# Nanobody mutations at a hydrophobic face of Rpo11

Target, DNA-directed RNA polymerase subunit Rpo11: MPVRLLANDGVELKLRIVGEGTSTLQLFRSRLNDHPDVEYANFFIGHPDLDDPELYLRVKKGKNASKVMSELCDSIIGDFSALKI

Starting nanobody (VHH): EVQLVESGGGLVKPGGSLRLSCAASGFTSIVLYMAWFRQAPGKEREFVSAINIVDVTRYADSVKGRFTISRDNAKNSLYLQMNSLRAEDTAVYYCAAITVRSRGRDGLDAVQYWGQGTLVTVSS

Computed backbone of the complex, before any changes:
Amino acid sequence: MPVRLLANDGVELKLRIVGEGTSTLQLFRSRLNDHPDVEYANFFIGHPDLDDPELYLRVKKGKNASKVMSELCDSIIGDFSALKI
Amino acid sequence: EVQLVESGGGLVKPGGSLRLSCAASGFTSIVLYMAWFRQAPGKEREFVSAINIVDVTRYADSVKGRFTISRDNAKNSLYLQMNSLRAEDTAVYYCAAITVRSRGRDGLDAVQYWGQGTLVTVSS
Repeated sequence: MPVRLLANDGVELKLRIVGEGTSTLQLFRSRLNDHPDVEYANFFIGHPDLDDPELYLRVKKGKNASKVMSELCDSIIGDFSALKI
Repeated sequence: EVQLVESGGGLVKPGGSLRLSCAASGFTSIVLYMAWFRQAPGKEREFVSAINIVDVTRYADSVKGRFTISRDNAKNSLYLQMNSLRAEDTAVYYCAAITVRSRGRDGLDAVQYWGQGTLVTVSS
């Protein structure tokens, strides 16, 4: 998969994202930083020739980073009707 | 180019188990969900299970507690462990990928990529 979970302790989450352009990363960053449970989100591209982008998310104390990421996925897709049962 | 190739289907008796695999390659967009759908003869393709980029899972009510979705990122593979199989689980099972390009699409059109399917038959 082009997304690899690097770290997740419930409050901080880091993903490596292979082959994705900056516009999608900016969408993720913008949506995450607008979320009321998010303390800070950003992406980093180390050496552009050697490294894939990494997305970082830190949520507020008592909140859950995986839940926030799941809500992001659902919000990007909209009413994710393919998953309606 | 994106390829999803399912395997592991077959004939099994009620109460039995099967494990489906999907080998995935060629993605150029973030895959928000990998999923399994199924289609019984004469019926519409229906959702079975999905897993997102942080391993949060979803299941149709009809399979909850019996099926387990998982993935192996090192092998670029998606799995469906099917336990306590019933006759109504008989269907062609499809691997599916839902990407950021699914934005604004409804129903089965929200799925960007489909596999070829693997047949599961549950029969006495």

The site was a largely hydrophobic surface formed by target helices carrying Phe28, Met69, Cys73, Ile76, Ile77 and Phe80, and strands carrying Val3 and Ile17. Target Glu20, Ser70 and Asp74 offered polar partners. All three CDR loops of the starting binder met this surface.

Every structure here was computed, and each statement about binding is a prediction from a modeled interface rather than a measurement. Numbering runs sequentially along each chain, not by an antibody scheme. Each design was made from and compared with the incumbent, the best design so far.

## 1. R58K, R103A, D106T

These mutations left predicted affinity about level, and the starting nanobody remained the incumbent. Binder Lys58 preserved the salt bridge to target Asp74. Ala103 removed a positive charge near target Arg31 while still touching Ile76, and binder position 106 went from grazing target Ser81 to having no stable partner.

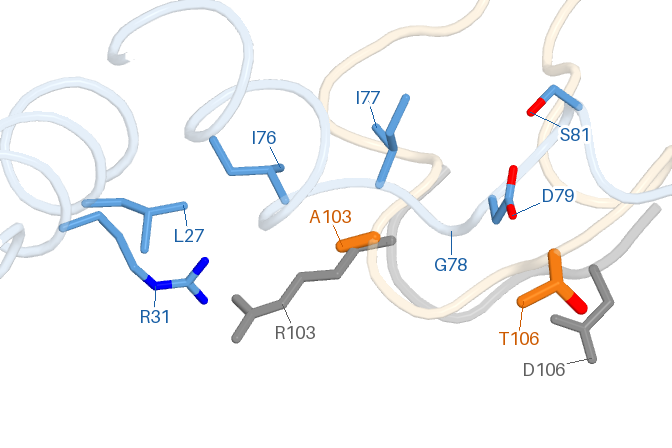
R103A and D106T near target Arg31, Ile76 and Ser81, with old side chains gray, new ones orange and target residues blue. Here and below, any dashes link polar atoms that lie close in one sampled model; a bond that most other predictions lack is treated as absent in the text.

## 2. I53F

I53F raised predicted affinity and entered the incumbent. In CDR2, isoleucine had rested against target Val3, Met69 and Cys73. Phenylalanine kept those partners and also reached target Leu15, suggesting that the larger ring filled a hydrophobic pocket between helix and strands more completely.

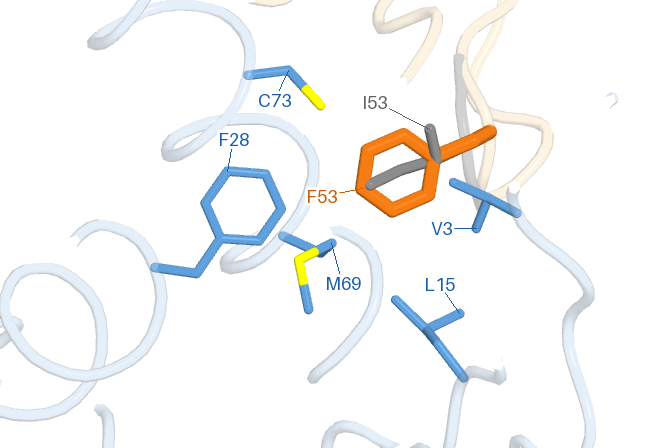
I53F among target Val3, Leu15, Phe28, Met69 and Cys73.

## 3. V31E, N52E, G104R

This design underperformed badly in silico and was dropped. Binder Asn52 had hydrogen-bonded to target Ser70, while binder Val31 and Gly104 had only brushed the surface. The variant could not be placed reliably, so its contacts were unknown. New charges beside a nonpolar site may have been costly, but no single mutation could be blamed.

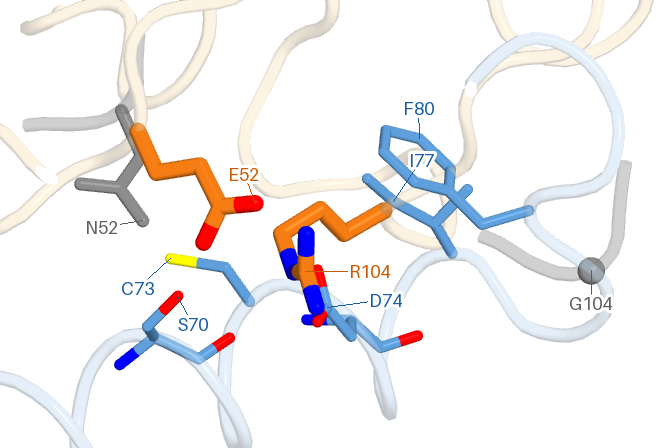
N52E and G104R, overlaid on the incumbent's pose, near target Ser70, Asp74 and Ile77.

## 4. Y33V, R58F, V100L

Predicted affinity fell sharply with this set, and the incumbent stayed. Binder Tyr33 and Arg58 had both engaged target Asp74, by a hydrogen bond and a salt bridge respectively; their replacements touched only target Phe80. Binder Leu100 kept target Thr24 but traded Phe28 for Ile76. Depriving a carboxylate of its polar partners plausibly contributed to the loss.

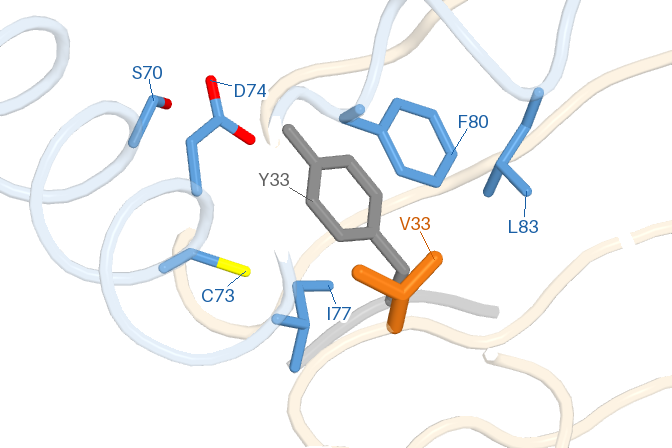
Y33V beside target Asp74, Ile77 and Phe80.

## 5. I30M

I30M was expected neither to help nor to hurt, and was not retained. Like isoleucine, methionine at this CDR1 position lay against target Val3, Ile17, Glu20 and Phe28, with its backbone hydrogen-bonded to Glu20. The two hydrophobic side chains apparently did the same job.

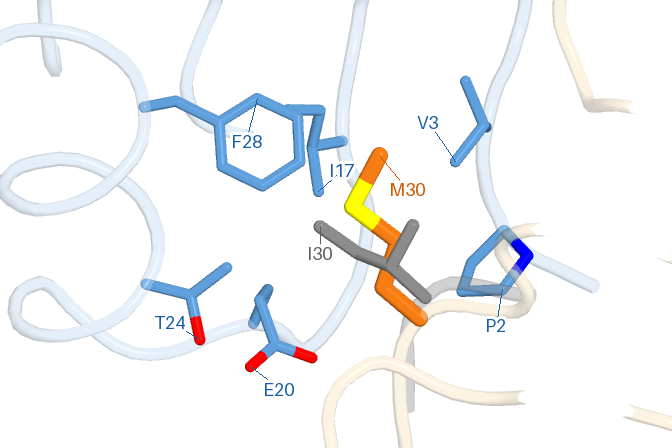
I30M among target Val3, Ile17, Glu20 and Phe28.

## 6. L32I, N52S, Y59F

A large drop in predicted affinity ruled out this combination. In the incumbent, Leu32 sat against target Cys73, Ile76 and Ile77, binder Asn52 bonded to target Ser70, and binder Tyr59 had no lasting contact. No dependable binding mode emerged for the variant. Even conservative mutations alter branching or reach, which may have mattered against this helix.

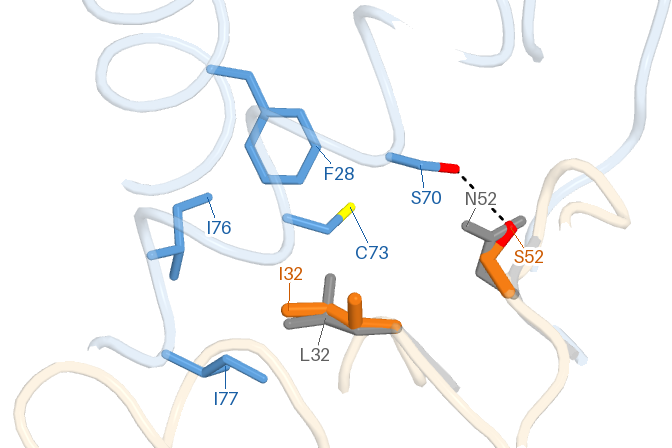
L32I and N52S near target Ser70, Cys73, Ile76 and Ile77.

## 7. Y33N, F53Y, G107N

The incumbent far outperformed this design in silico and was kept. With the variant's placement uncertain, only the old contacts offered clues. Y33N removed a ring that had covered target Ile77 and Phe80 and bonded to Asp74, while F53Y added a hydroxyl to a ring with nonpolar neighbors. Either could have hurt. Binder Gly107 had merely skimmed target Ala82.

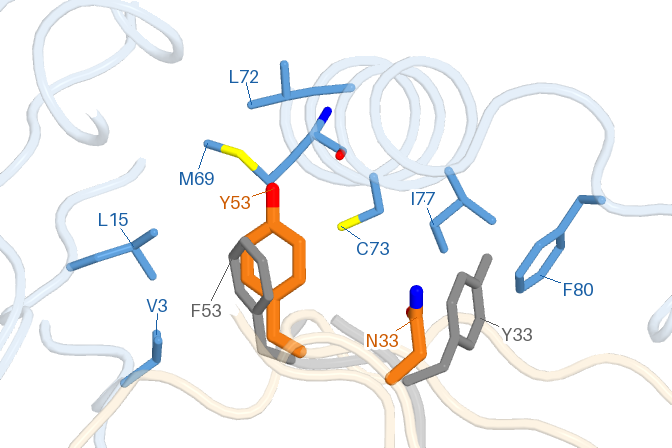
F53Y and Y33N, overlaid on the incumbent's pose, with target Leu15, Met69, Ile77 and Phe80.

## 8. T28L, R58F, I98L

Together these mutations lowered predicted affinity, so none was kept. The binder shifted, and its Phe58 had no stable contact in place of the salt bridge to target Asp74, a likely cost. Binder Leu98 held target Ile77 but exchanged Phe80 for Leu83. Binder position 28 lost its faint contact with target Gly19 and Glu20.

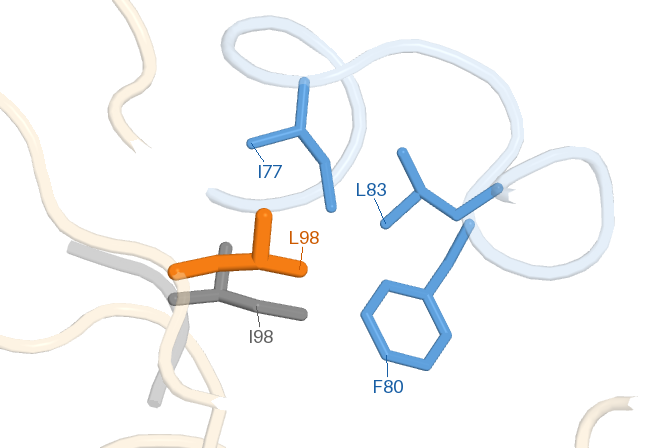
I98L beside target Ile77, Phe80 and Leu83.

## 9. I98M, R103A, A110N

This CDR3 design outperformed the incumbent in silico and replaced it. In a shifted pose, binder Met98 kept target Ile77 and Phe80 and extended to Leu83. Binder Asn110 settled against target Ile76 and Ile77, where alanine had hardly reached. R103A gave up contact with target Leu27 and Ile76 but removed a like charge near Arg31. Fuller packing and less repulsion may both have helped, although their effects were not separated.

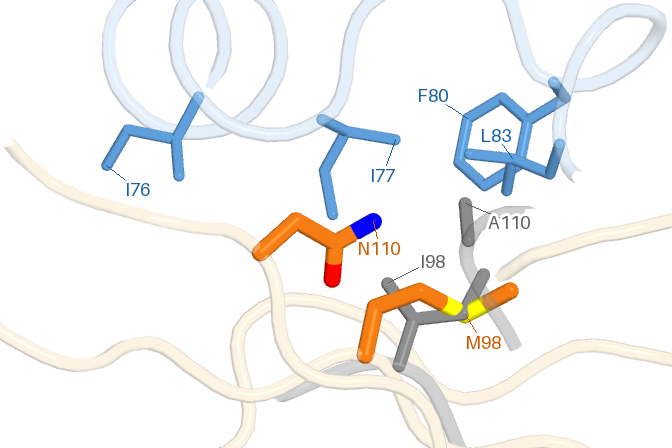
I98M and A110N with target Ile76, Ile77, Phe80 and Leu83.

## 10. S29Y, V31W, R58V

These mutations were expected to hurt binding greatly and were discarded. The new CDR1 aromatics lay against the target's N-terminal segment, Tyr29 reaching target Pro2, Val3, Arg4 and Val18, and Trp31 target Met1 and Pro2. However, the binder moved, and its Ile30 lost target Ile17, Phe28 and the hydrogen bond to Glu20. Binder Val58 could not pair with target Asp74. The added contacts seemingly came at the expense of more valuable ones.

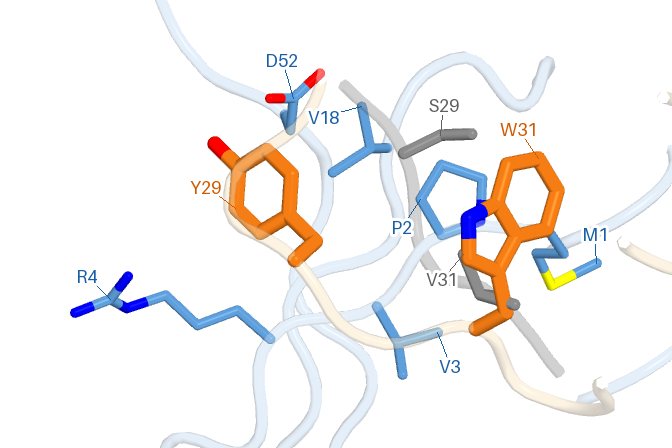
S29Y and V31W near target Met1, Pro2, Val3 and Arg4, with the old binder overlaid on the new pose.

## 11. I30M

On the updated incumbent, I30M made no appreciable difference to predicted affinity and was not adopted. Methionine retained target Val3, Ile17 and Phe28 and the backbone hydrogen bond to Glu20, though it no longer packed against that residue. A salt bridge appeared between binder Glu44 and target Lys84, with no evident net benefit.

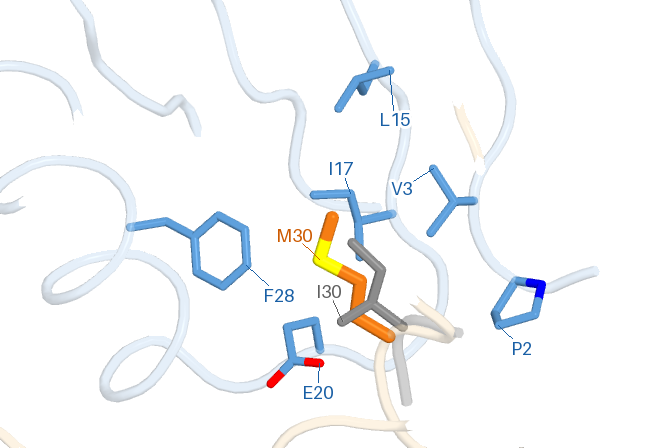
I30M near target Val3, Leu15, Ile17, Glu20 and Phe28.

## 12. V31T, Y33L, L108F

Predicted affinity fell steeply, leaving the incumbent in place. Binder Leu33 touched only target Ile77, giving up Cys73, Phe80 and the hydrogen bond to Asp74. In CDR3, Phe108 kept target Leu27 and gained Thr24, but lost Phe28, Arg31 and Ile76. Both changes were plausible costs, whereas binder position 31 had only marginal contact to lose.

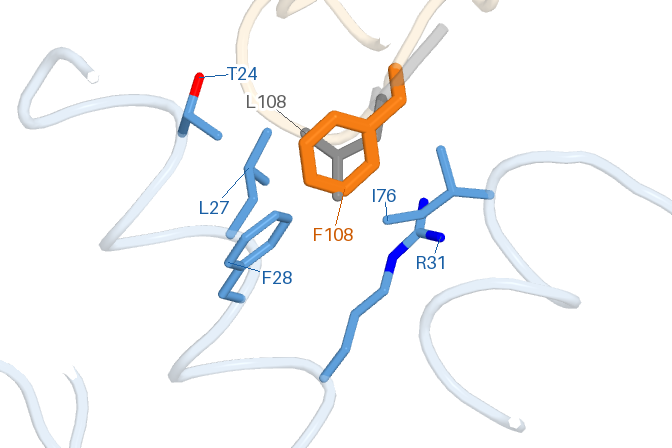
L108F among target Thr24, Leu27, Phe28, Arg31 and Ile76.

## 13. V54Y

V54Y alone underperformed by a wide margin in silico and was rejected. This CDR2 valine had nestled against target Leu13, Ser66 and Met69. Tyrosine lost Leu13, kept the others and added hydrogen bonds to target Ser66 and Ser70. The contacts did not readily explain so large a loss; the ring may have been too bulky for the space.

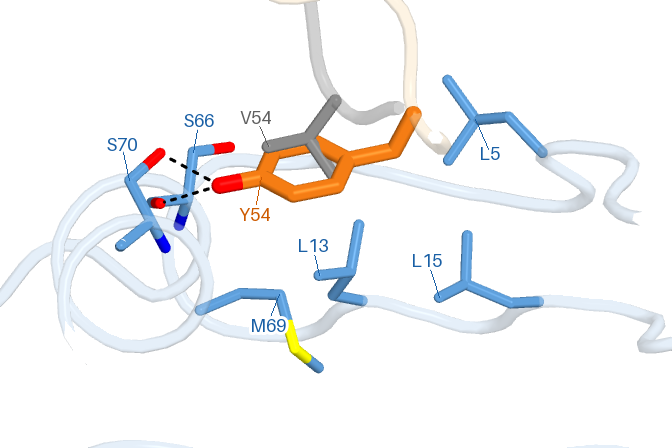
V54Y beside target Leu13, Ser66, Met69 and Ser70.

## 14. F27V, S102T, L108W

This set was expected to hurt binding and was not carried forward. Binder Val27 met target Pro2, and binder Thr102 spread from target Ser23 to Thr24 and Leu27 as well. However, binder Trp108 lacked leucine's contact with target Phe28. Elsewhere, binder Ile30 lost target Ile17 and binder Tyr33 lost target Ile77, so the combination may have disturbed established hydrophobic packing.

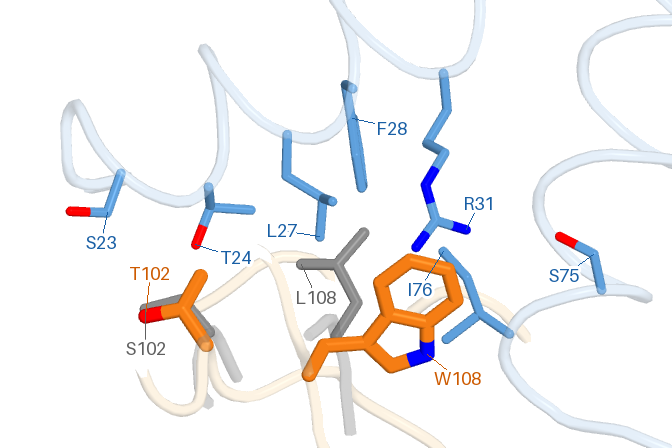
L108W and S102T near target Ser23, Thr24, Leu27, Phe28 and Ile76.

## 15. I30M, R58K, R101S

Predicted affinity rose, making this design the incumbent. Binder Met30 kept target Val3, Ile17, Phe28 and the backbone bond to Glu20, while binder Lys58 kept target Asp74 and Phe80. Neither arginine nor serine at binder position 101 had a stable partner, though neighboring Val100 gained target Thr24. Since I30M alone had been neutral, R101S, R58K or the combination was presumably responsible, but the contacts gave no clear reason.

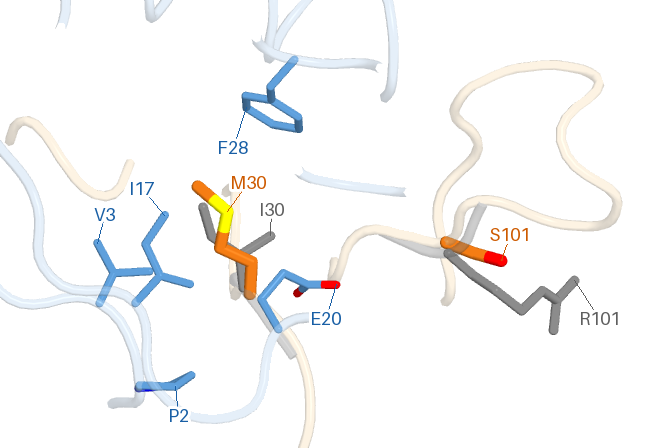
I30M and R101S, shown with target Val3, Ile17, Glu20 and Phe28.

## 16. M30I, F53L, N110A

These mutations cut predicted affinity heavily, and the incumbent stood. The pose shifted: binder Leu53 missed target Cys73, and binder Ala110 lost target Ile76 and only grazed Ile77. Binder Ile30 remained well engaged and had served in earlier incumbents, making the smaller side chains at 53 and 110 the likelier causes.

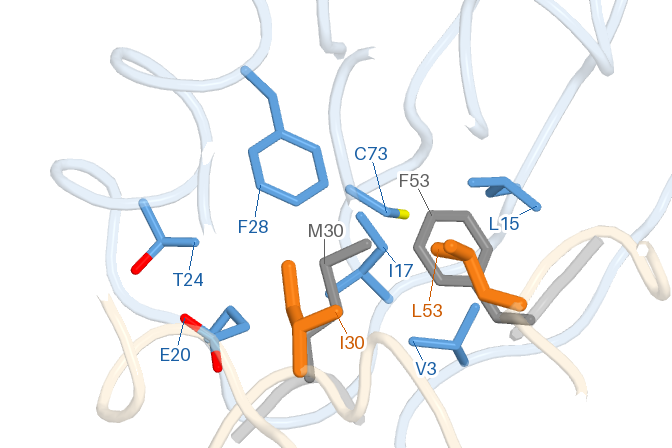
M30I and F53L with target Val3, Leu15, Ile17, Phe28 and Cys73.

## 17. M30L, N110A, Q112E

In silico, this design greatly underperformed and was set aside. As the binder shifted, its Leu30 lost target Ile17, and its Ala110 touched target Phe80 instead of Ile76 and Ile77. Q112E ended a glancing contact with target Leu83. N110A was shared with the previous design, which hinted that Asn110 mattered, although it was never changed alone.

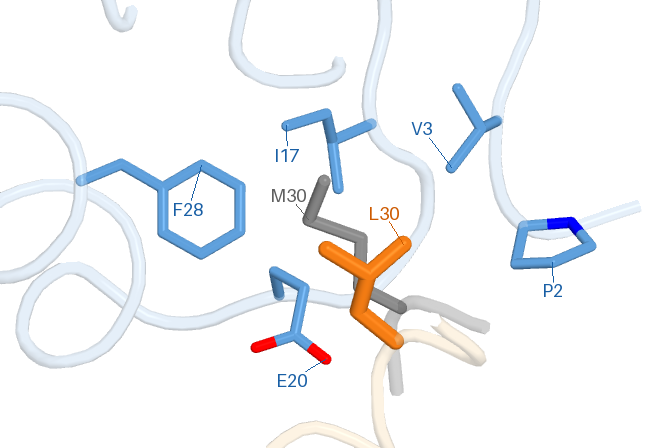
M30L among target Val3, Ile17, Glu20 and Phe28.

## 18. L32D, L108Y, N110Y

Predicted affinity fell far below that of the incumbent, which was retained. No trustworthy complex was obtained. Binder Leu32, Leu108 and Asn110 had all rested on target Ile76, among other residues. Burying aspartate there would probably be costly, and the tyrosines may have crowded the surface.

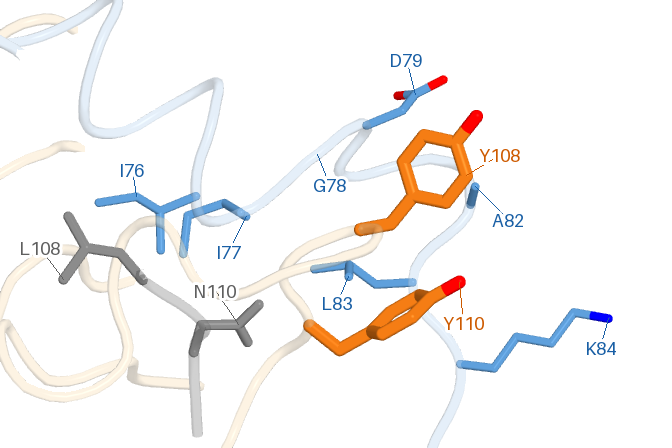
L108Y and N110Y, overlaid on the incumbent's pose, near target Ile76, Ile77 and Leu83.

## The best design

Design 15 was the best overall: EVQLVESGGGLVKPGGSLRLSCAASGFTSMVLYMAWFRQAPGKEREFVSAINFVDVTKYADSVKGRFTISRDNAKNSLYLQMNSLRAEDTAVYYCAAMTVSSAGRDGLDNVQYWGQGTLVTVSS

It carried I30M, I53F, R58K, I98M, R101S, R103A and A110N. It far outperformed the starting nanobody in silico, and its interface was predicted with confidence.

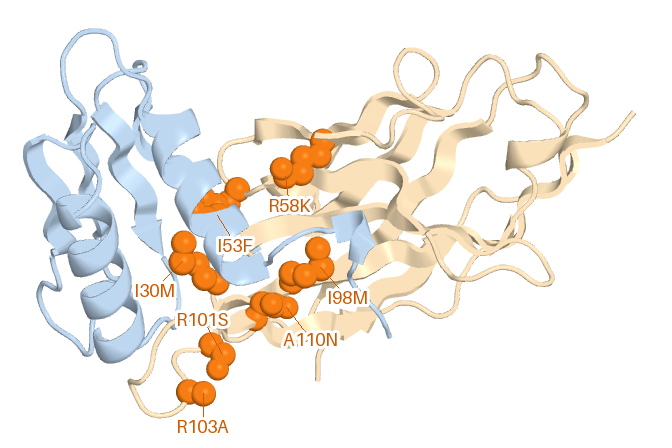
The final complex, with the target pale blue, the binder pale orange and side chains that differ from the start as orange spheres.

## What Rpo11 wants from a binder

The predictions favored broad, well-fitted hydrophobic coverage. The clearest single gain was binder Phe53, against target Val3, Leu15, Met69 and Cys73. Binder position 30 accepted isoleucine or methionine against target Ile17 and Phe28. Binder Leu32, Tyr33, Met98 and Asn110 covered the target helix from Cys73 to Phe80, and binder Leu108 spanned target Leu27, Phe28 and Ile76, though support for these came from combined mutations.

The favored designs also kept polar partners: binder Asn52 for target Ser70, and binder Tyr33 plus lysine or arginine at 58 for target Asp74.

The predictions disfavored tyrosine in place of the compact binder Val54. They also disfavored combinations that abandoned target Asp74, shrank binder residue 33, 53 or 110, put an aromatic at binder position 108, or brought new charges against the hydrophobic face. Extra contacts alone did not ensure higher predicted affinity.